Scientist: The target is ubiquitin-related modifier 1, with this sequence: MSITVDVEFSGGLELIMKDKVRQATVSLPATADGKPTTVRQVILYVRDNLVADKPQLFSTENTVRPGVLVMINDSDWEVEGENDYQVQDKDKVLFISTMHGG

The starting minibinder has this sequence: SNEEAFEEFKEEFRRLRRTLLQYLRSLIDNPYGEKHDEIKEAGEETLRELRDLVESYARSIEGEEPPEELIKGMYVVDLASAELAQQ

Structure prediction before any mutation:
């Protein structure tokens, strides 16, 4: 059983993605090891499969780097539970970061 | 008190950040929308408020180690400024 999540990149973050894609569709299992799949798994998937160069500009060891803004659908991920948000089929996750922000 | 000022900073920052991100998402989704100019202007006003909040709090704690929340706030201001300029 799998879910499909649409990811989008903006703010210059697309420049470090493979083929400089601005959006991609990610397919993940709905559960892993008996636990619901969360946006953390989406973040790690993006780091490992969609980032072409300098993955530290997108993520730390287990989440996005501090300067990356995350929206889940039309909400700031901060009100949705951040890394622990349980992703739903057809969710949209937007990552926004500036490559020249401090 | 310093604790009250910090909690107020976090509360206001969270409110302004949420509003700003909603504007940014709308601009990114609808680059040629009829309300694009209105939403961009609203986003720029929200960014000014957020920048003022961040800078004001930074001044109030000058000489102290900045909390992680302030450092994150500075990144958000820089990022939103760059993104709005592209809109």

Colleague: Every structure and binding outcome here is a computed prediction, and none is measured in an experiment.

Scientist: The first step is L21A, in helix 1 of the binder. What does it do?

Colleague: The starting design, our parent for now, has no reliable placement on the target, so L21 has no assignable partners. The replacement is computed to be unfavorable. The variant cannot be placed either. Alanine offers less hydrophobic surface than leucine, but no dependable contacts show whether that is the cause.

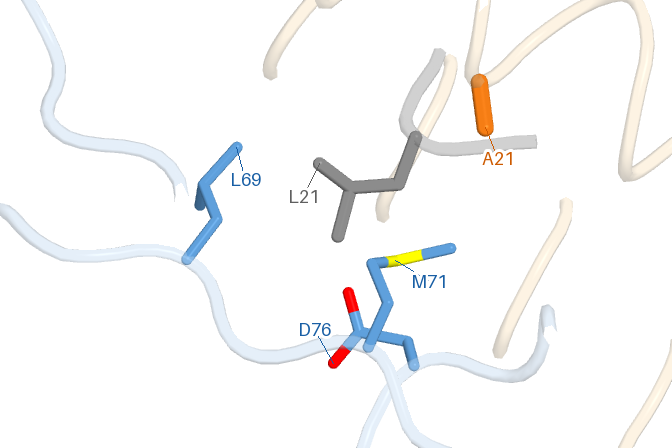
Binder replacement L21A near target L69, M71 and D76, with the old side chain gray, the new one orange and target residues blue. Throughout, dashed lines are the polar contacts of just the one model drawn; the text follows the consensus of the predictions, so the two can differ.

Scientist: What about R25K+K72F, in helices 1 and 3?

Colleague: Neither old residue has a known partner. Predicted binding is weaker, and the binder's position stays uncertain. One replacement keeps a positive charge while the other trades one for an aromatic ring, and their effects cannot be separated.

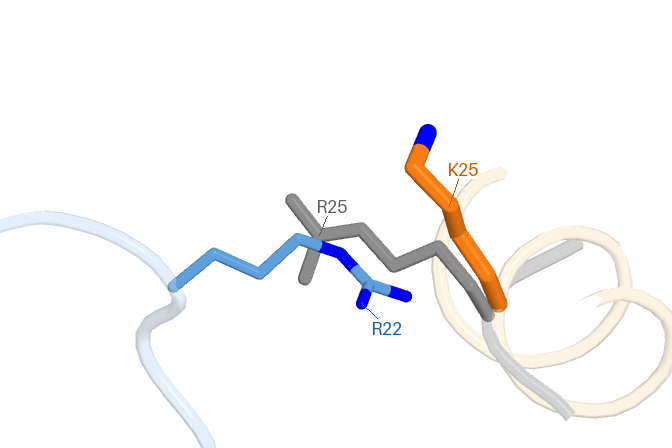
R25K near target R22, with the old binder laid onto the new pose.

Scientist: And R25P+E83R, in the same two helices?

Colleague: The contacts of binder R25 and E83 are undefined. This pair is disfavored by the calculation, again without a settled pose. Proline may disturb helix 1, although the charge reversal at 83 could also contribute.

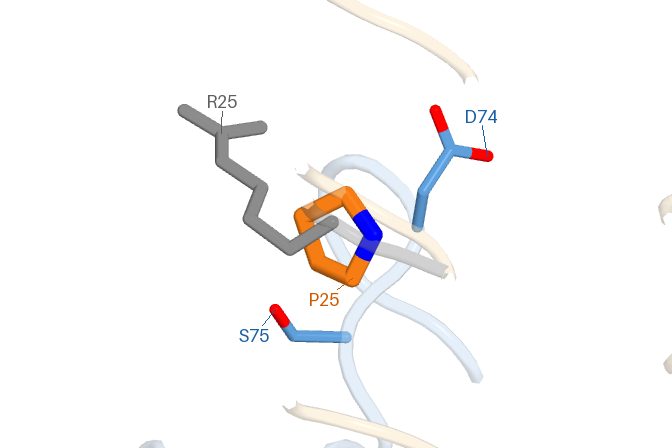
R25P near target D74 and S75, with the old binder superimposed on the new pose.

Scientist: How does R25Y+D78N fare?

Colleague: It removes a charge from each of helices 1 and 3, at positions with no trustworthy contacts. The variant is a poorer predicted binder. Its placement is just as doubtful, so the structure offers no explanation.

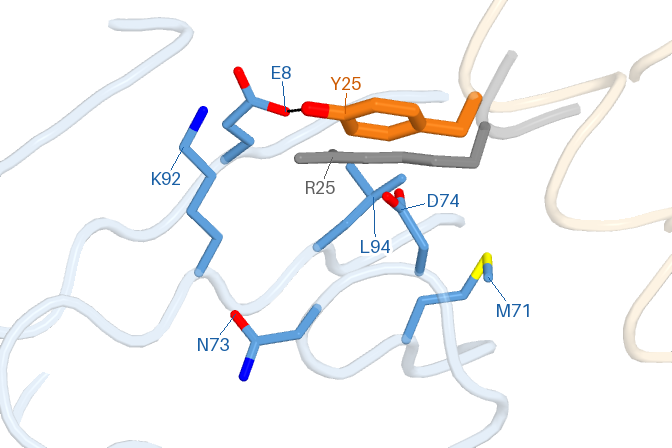
R25Y among target E8, M71, N73, D74, K92 and L94.

Scientist: Suppose helix 3 takes V76S+D78E.

Colleague: Binder V76 and D78 cannot be assigned partners in the parent. With a polar serine and a longer acid in their places, the modelled interaction gets weaker. No clear binding mode emerges to explain why, and the starting design remains the parent.

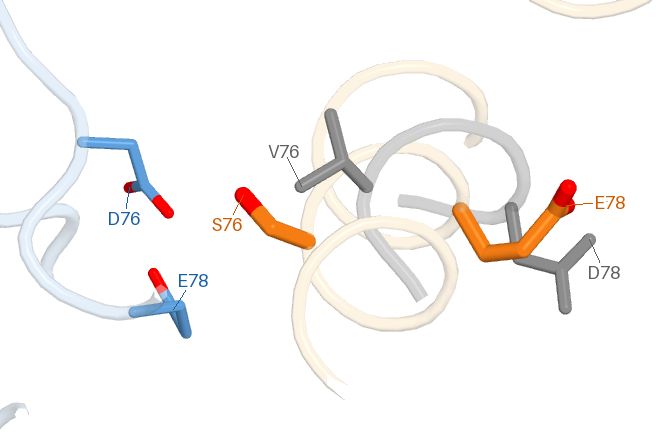
V76S+D78E near target D76 and E78, with the old binder laid onto the new pose.

Scientist: What happens with L79T+E83V, also in helix 3?

Colleague: Binder L79 and E83 likewise have no defined contacts. Predicted binding is much stronger, and this variant becomes the parent. The binder now has a definite pose: T79 hydrogen bonds to the backbone of target G67 and rests against target L69, while V83 meets target I96. Threonine probably suits a spot offering both a backbone polar group and a hydrophobic side chain, and valine should be a better neighbor for isoleucine than a charged glutamate. The credit belongs to the pair.

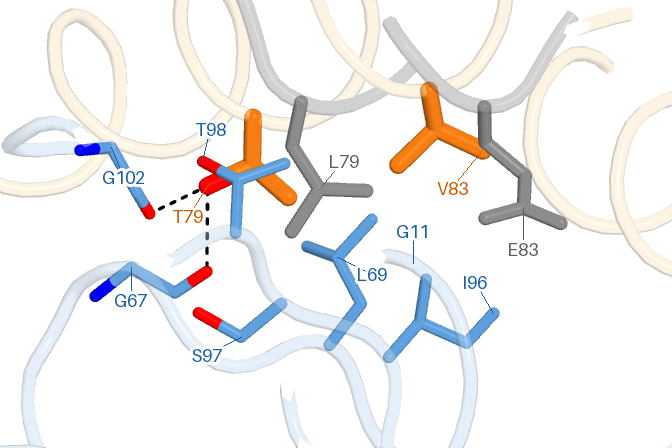
L79T+E83V with target G11, G67, L69, I96, S97 and T98.

Scientist: On that parent, what does R18F do in helix 1?

Colleague: Binder R18 lies against target V79. Predicted binding is essentially unchanged, so arginine stays. The phenylalanine covers target S75 and D76 as well as V79. Elsewhere, binder R25 gains contact with target L94, and binder R14 moves to target V79, giving up its salt bridge with target E78. The extra packing and the lost charge pair may cancel.

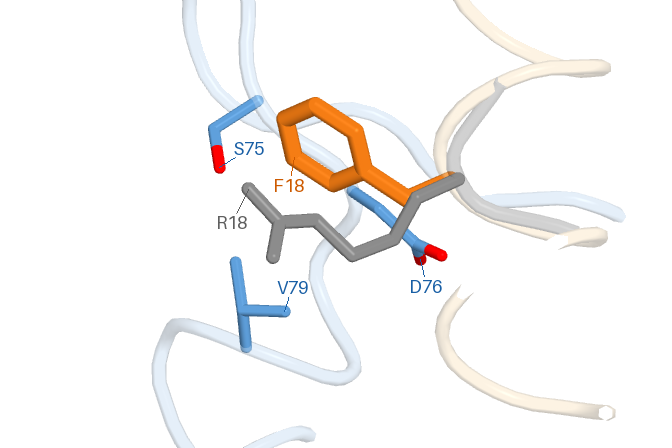
R18F beside target S75, D76 and V79.

Scientist: How about L24E+V76S, in helices 1 and 3?

Colleague: Both old residues face target L69, with L24 just grazing it and V76 sitting against it. The pair is computed to be strongly unfavorable, and the binder no longer has a reliable pose. An acid and a small hydroxyl group probably make poor cover for the target's leucine, though either replacement could carry most of the cost.

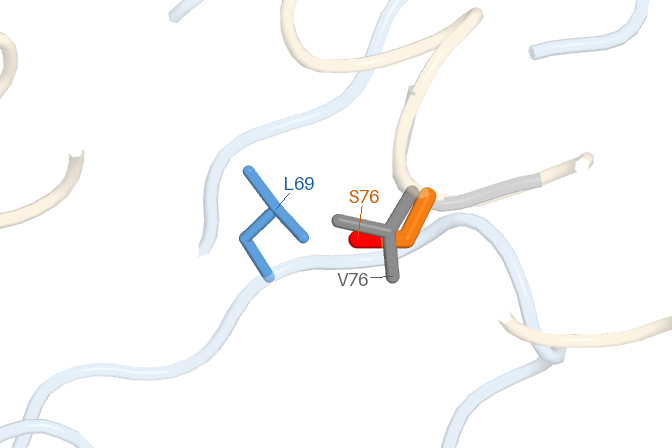
V76S beside target L69, with the variant laid onto the parent's pose.

Scientist: What comes of Q22R+T79L?

Colleague: Both old residues hydrogen bond to the target's backbone, Q22 from helix 1 to D74, and T79 to G67. T79 also touches target L69. The modelled interaction gets much weaker. R22 only brushes target D74, and L79 contacts target L69, S97 and T98 but has no hydroxyl for G67. Binder R25 also leaves target N73 and D74 for E8 and L94, and binder A82 loses target T98. Broader packing at 79 apparently cannot make up for the lost polar bonds.

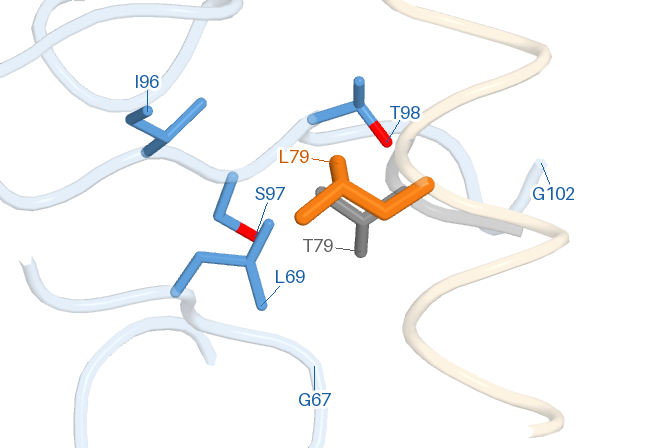
T79L among target G67, L69, I96, S97 and T98.

Scientist: And R17K, in helix 1?

Colleague: Binder R17 lies along target D76 and forms salt bridges with both D76 and E78. The lysine variant is a better predicted binder and becomes the parent. K17 keeps the packing and salt bridge at D76 but lacks the bridge to E78, and binder Y75 loses touch with target G67. These contacts do not explain the gain.

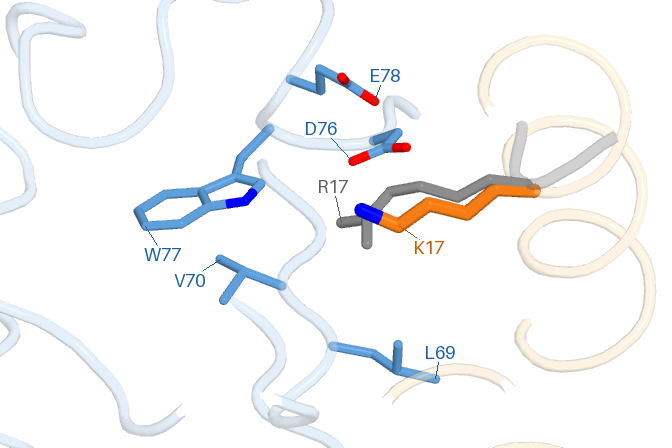
R17K near target L69, V70, D76, W77 and E78.

Scientist: What does Y75F+V83A do to helix 3?

Colleague: Binder Y75 leans on target P66, and binder V83 on target I96. The calculation disfavors the pair. F75 still reaches P66, but A83 hardly reaches I96. Binder T79 picks up contact with I96, while binder I28 loses target S10. Thinner hydrophobic cover at 83 is a plausible cause, although the missing tyrosine hydroxyl may matter too.

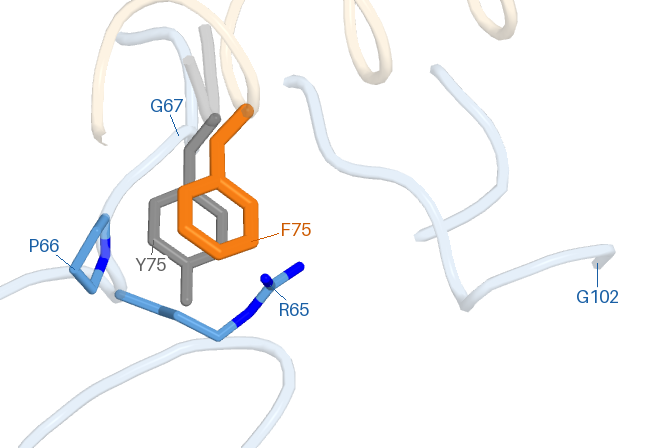
Y75F near target R65, P66, G67 and G102.

Scientist: How does K17Y+T79N compare with the parent?

Colleague: Binder K17 pairs with target D76, while T79 bonds to target G67 and touches L69. Predicted binding is far weaker, and the placement becomes uncertain. Tyrosine cannot form a salt bridge, and asparagine, though polar, lacks threonine's methyl group and branching near the backbone. Either loss could be responsible.

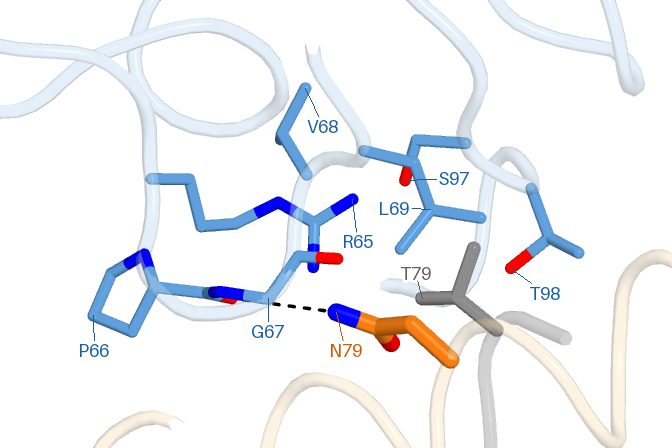
T79N with target R65, P66, G67, V68, L69, S97 and T98.

Scientist: What about F13R+A82K, in helices 1 and 3?

Colleague: Binder F13 has no consistent contact with the target, and A82 sits against target T98. This pair is favored by the calculation and is carried forward. R13 forms a salt bridge with target E78, and K82 keeps the T98 contact. Binder K72 also gains a salt bridge with target E82, K17 settles against target E78, and Y75 regains target G67. A better charge match with the target's acidic patch is a likely reason, but neither replacement is tested alone.

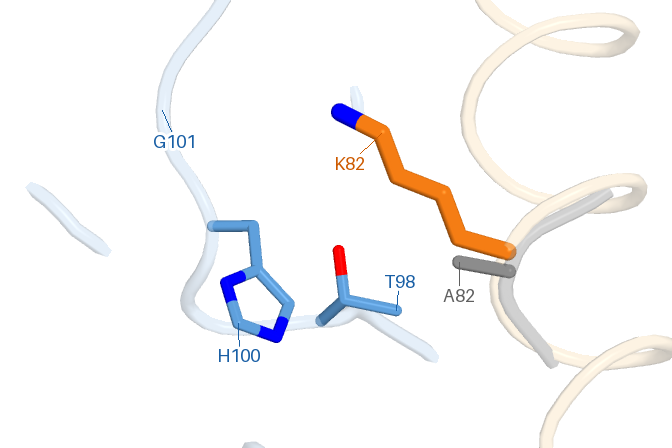
A82K beside target T98, H100 and G101.

Scientist: What is the effect of L21H, in helix 1?

Colleague: In this parent, binder L21 nestles against target L69, M71 and D76. Histidine makes a much poorer predicted binder. It touches the same residues, though binder K17 stops packing against target E78 and binder Q86 against target G11. A flat, polar ring is probably a poor match for leucine and methionine, so keeping the same neighbors need not preserve the quality of a contact.

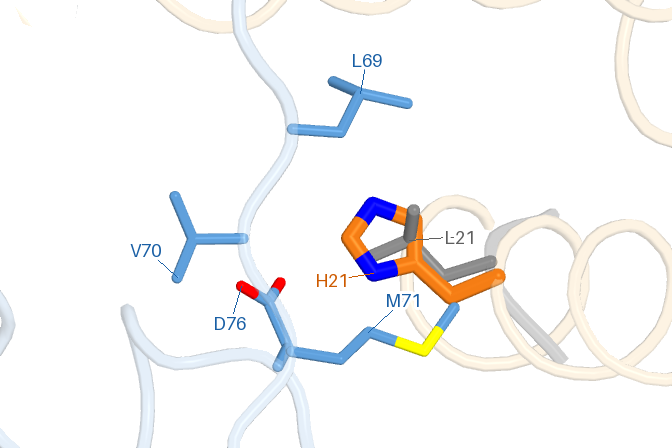
L21H against target L69, V70, M71 and D76.

Scientist: And T46V, in helix 2?

Colleague: Binder T46 makes no lasting contact with the target. The modelled interaction stays about the same, and the parent is kept. Valine makes no such contact either, which probably explains why exchanging a hydroxyl for a methyl group matters so little here.

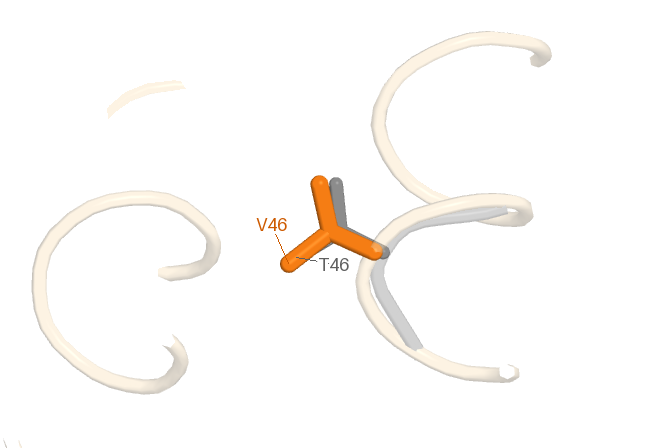
T46V in the binder, with no target residue close enough to be drawn.

Scientist: Suppose helix 3 takes Y75Q+T79R.

Colleague: Binder Y75 covers target P66 and G67, and T79 holds its G67 hydrogen bond and L69 contact. The calculation strongly disfavors this step. Q75 only skims P66. R79 keeps threonine's contacts and adds hydrogen bonds to target S97 and T98, but brings its positive charge close to target R65. Binder K82 shifts from target T98 to the backbone of G101, while binder K17 and Q86 lose packing with target E78 and G11, respectively. Repulsion, bulk and the lost aromatic ring may together outweigh the added hydrogen bonds.

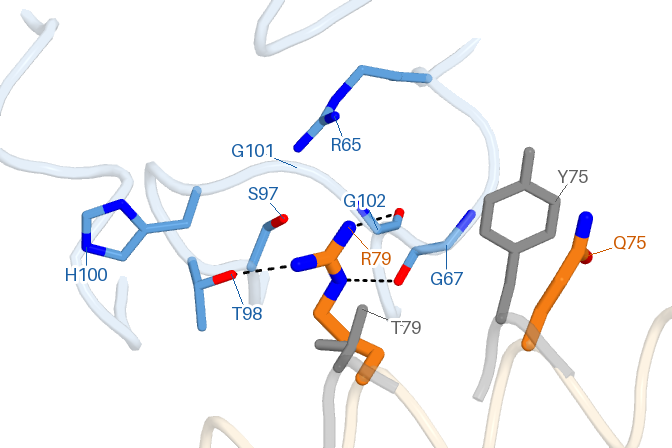
Y75Q+T79R near target R65, G67, S97, T98, H100 and G101.

Scientist: How does Q22I+K72R fare?

Colleague: Binder Q22 hydrogen bonds to the backbone of target D74, and K72 pairs with target E82. Predicted binding is about level, so the parent stands. I22 has no steady partner, while R72 bridges to both target E78 and E82. The added salt bridge may offset the lost hydrogen bond, or both changes may matter little.

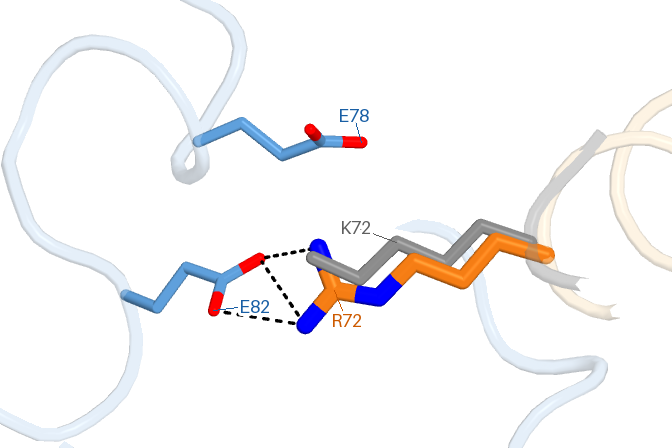
K72R with target E78 and E82.

Scientist: Which design ranks highest overall?

Colleague: The one carrying F13R+R17K+L79T+A82K+E83V, which has a confidently modelled interface and far stronger predicted binding than the start: SNEEAFEEFKEERRRLKRTLLQYLRSLIDNPYGEKHDEIKEAGEETLRELRDLVESYARSIEGEEPPEELIKGMYVVDTASKVLAQQ

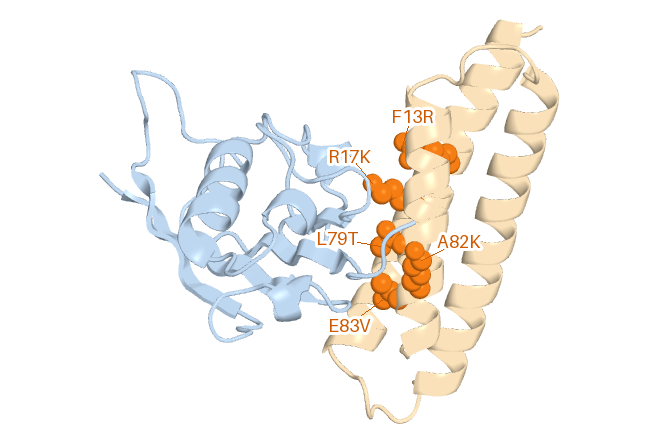
The whole final complex, with the target pale blue, the binder pale orange and the side chains that differ from the start as orange spheres.

Scientist: So what does this target want from a binder?

Colleague: The predictions favor hydrophobic side chains from helices 1 and 3 over target L69, M71 and I96. Binder L21 has the most direct support, while the evidence for V76 and V83 comes from paired replacements. At binder position 79 they favor threonine, which is compact, touches target L69 and hydrogen bonds to the backbone of target G67. Designs with leucine, asparagine or arginine there rank far lower, though each comparison includes a second change. Nearby, the ring of binder Y75 covers target P66 and G67, and binder K82 lies against target T98.

Around that center, the predictions favor positive charges facing the target's acids: binder R13 with E78, K17 with D76 and, in the final model, E78, R25 with D74, and K72 with E82. Binder positions 18 and 46 tolerate the replacements tried, as does 22 when isoleucine comes with K72R. The calculations argue against polar or undersized side chains on the hydrophobic patch, and against a bulky positive residue near target R65, even when it adds hydrogen bonds.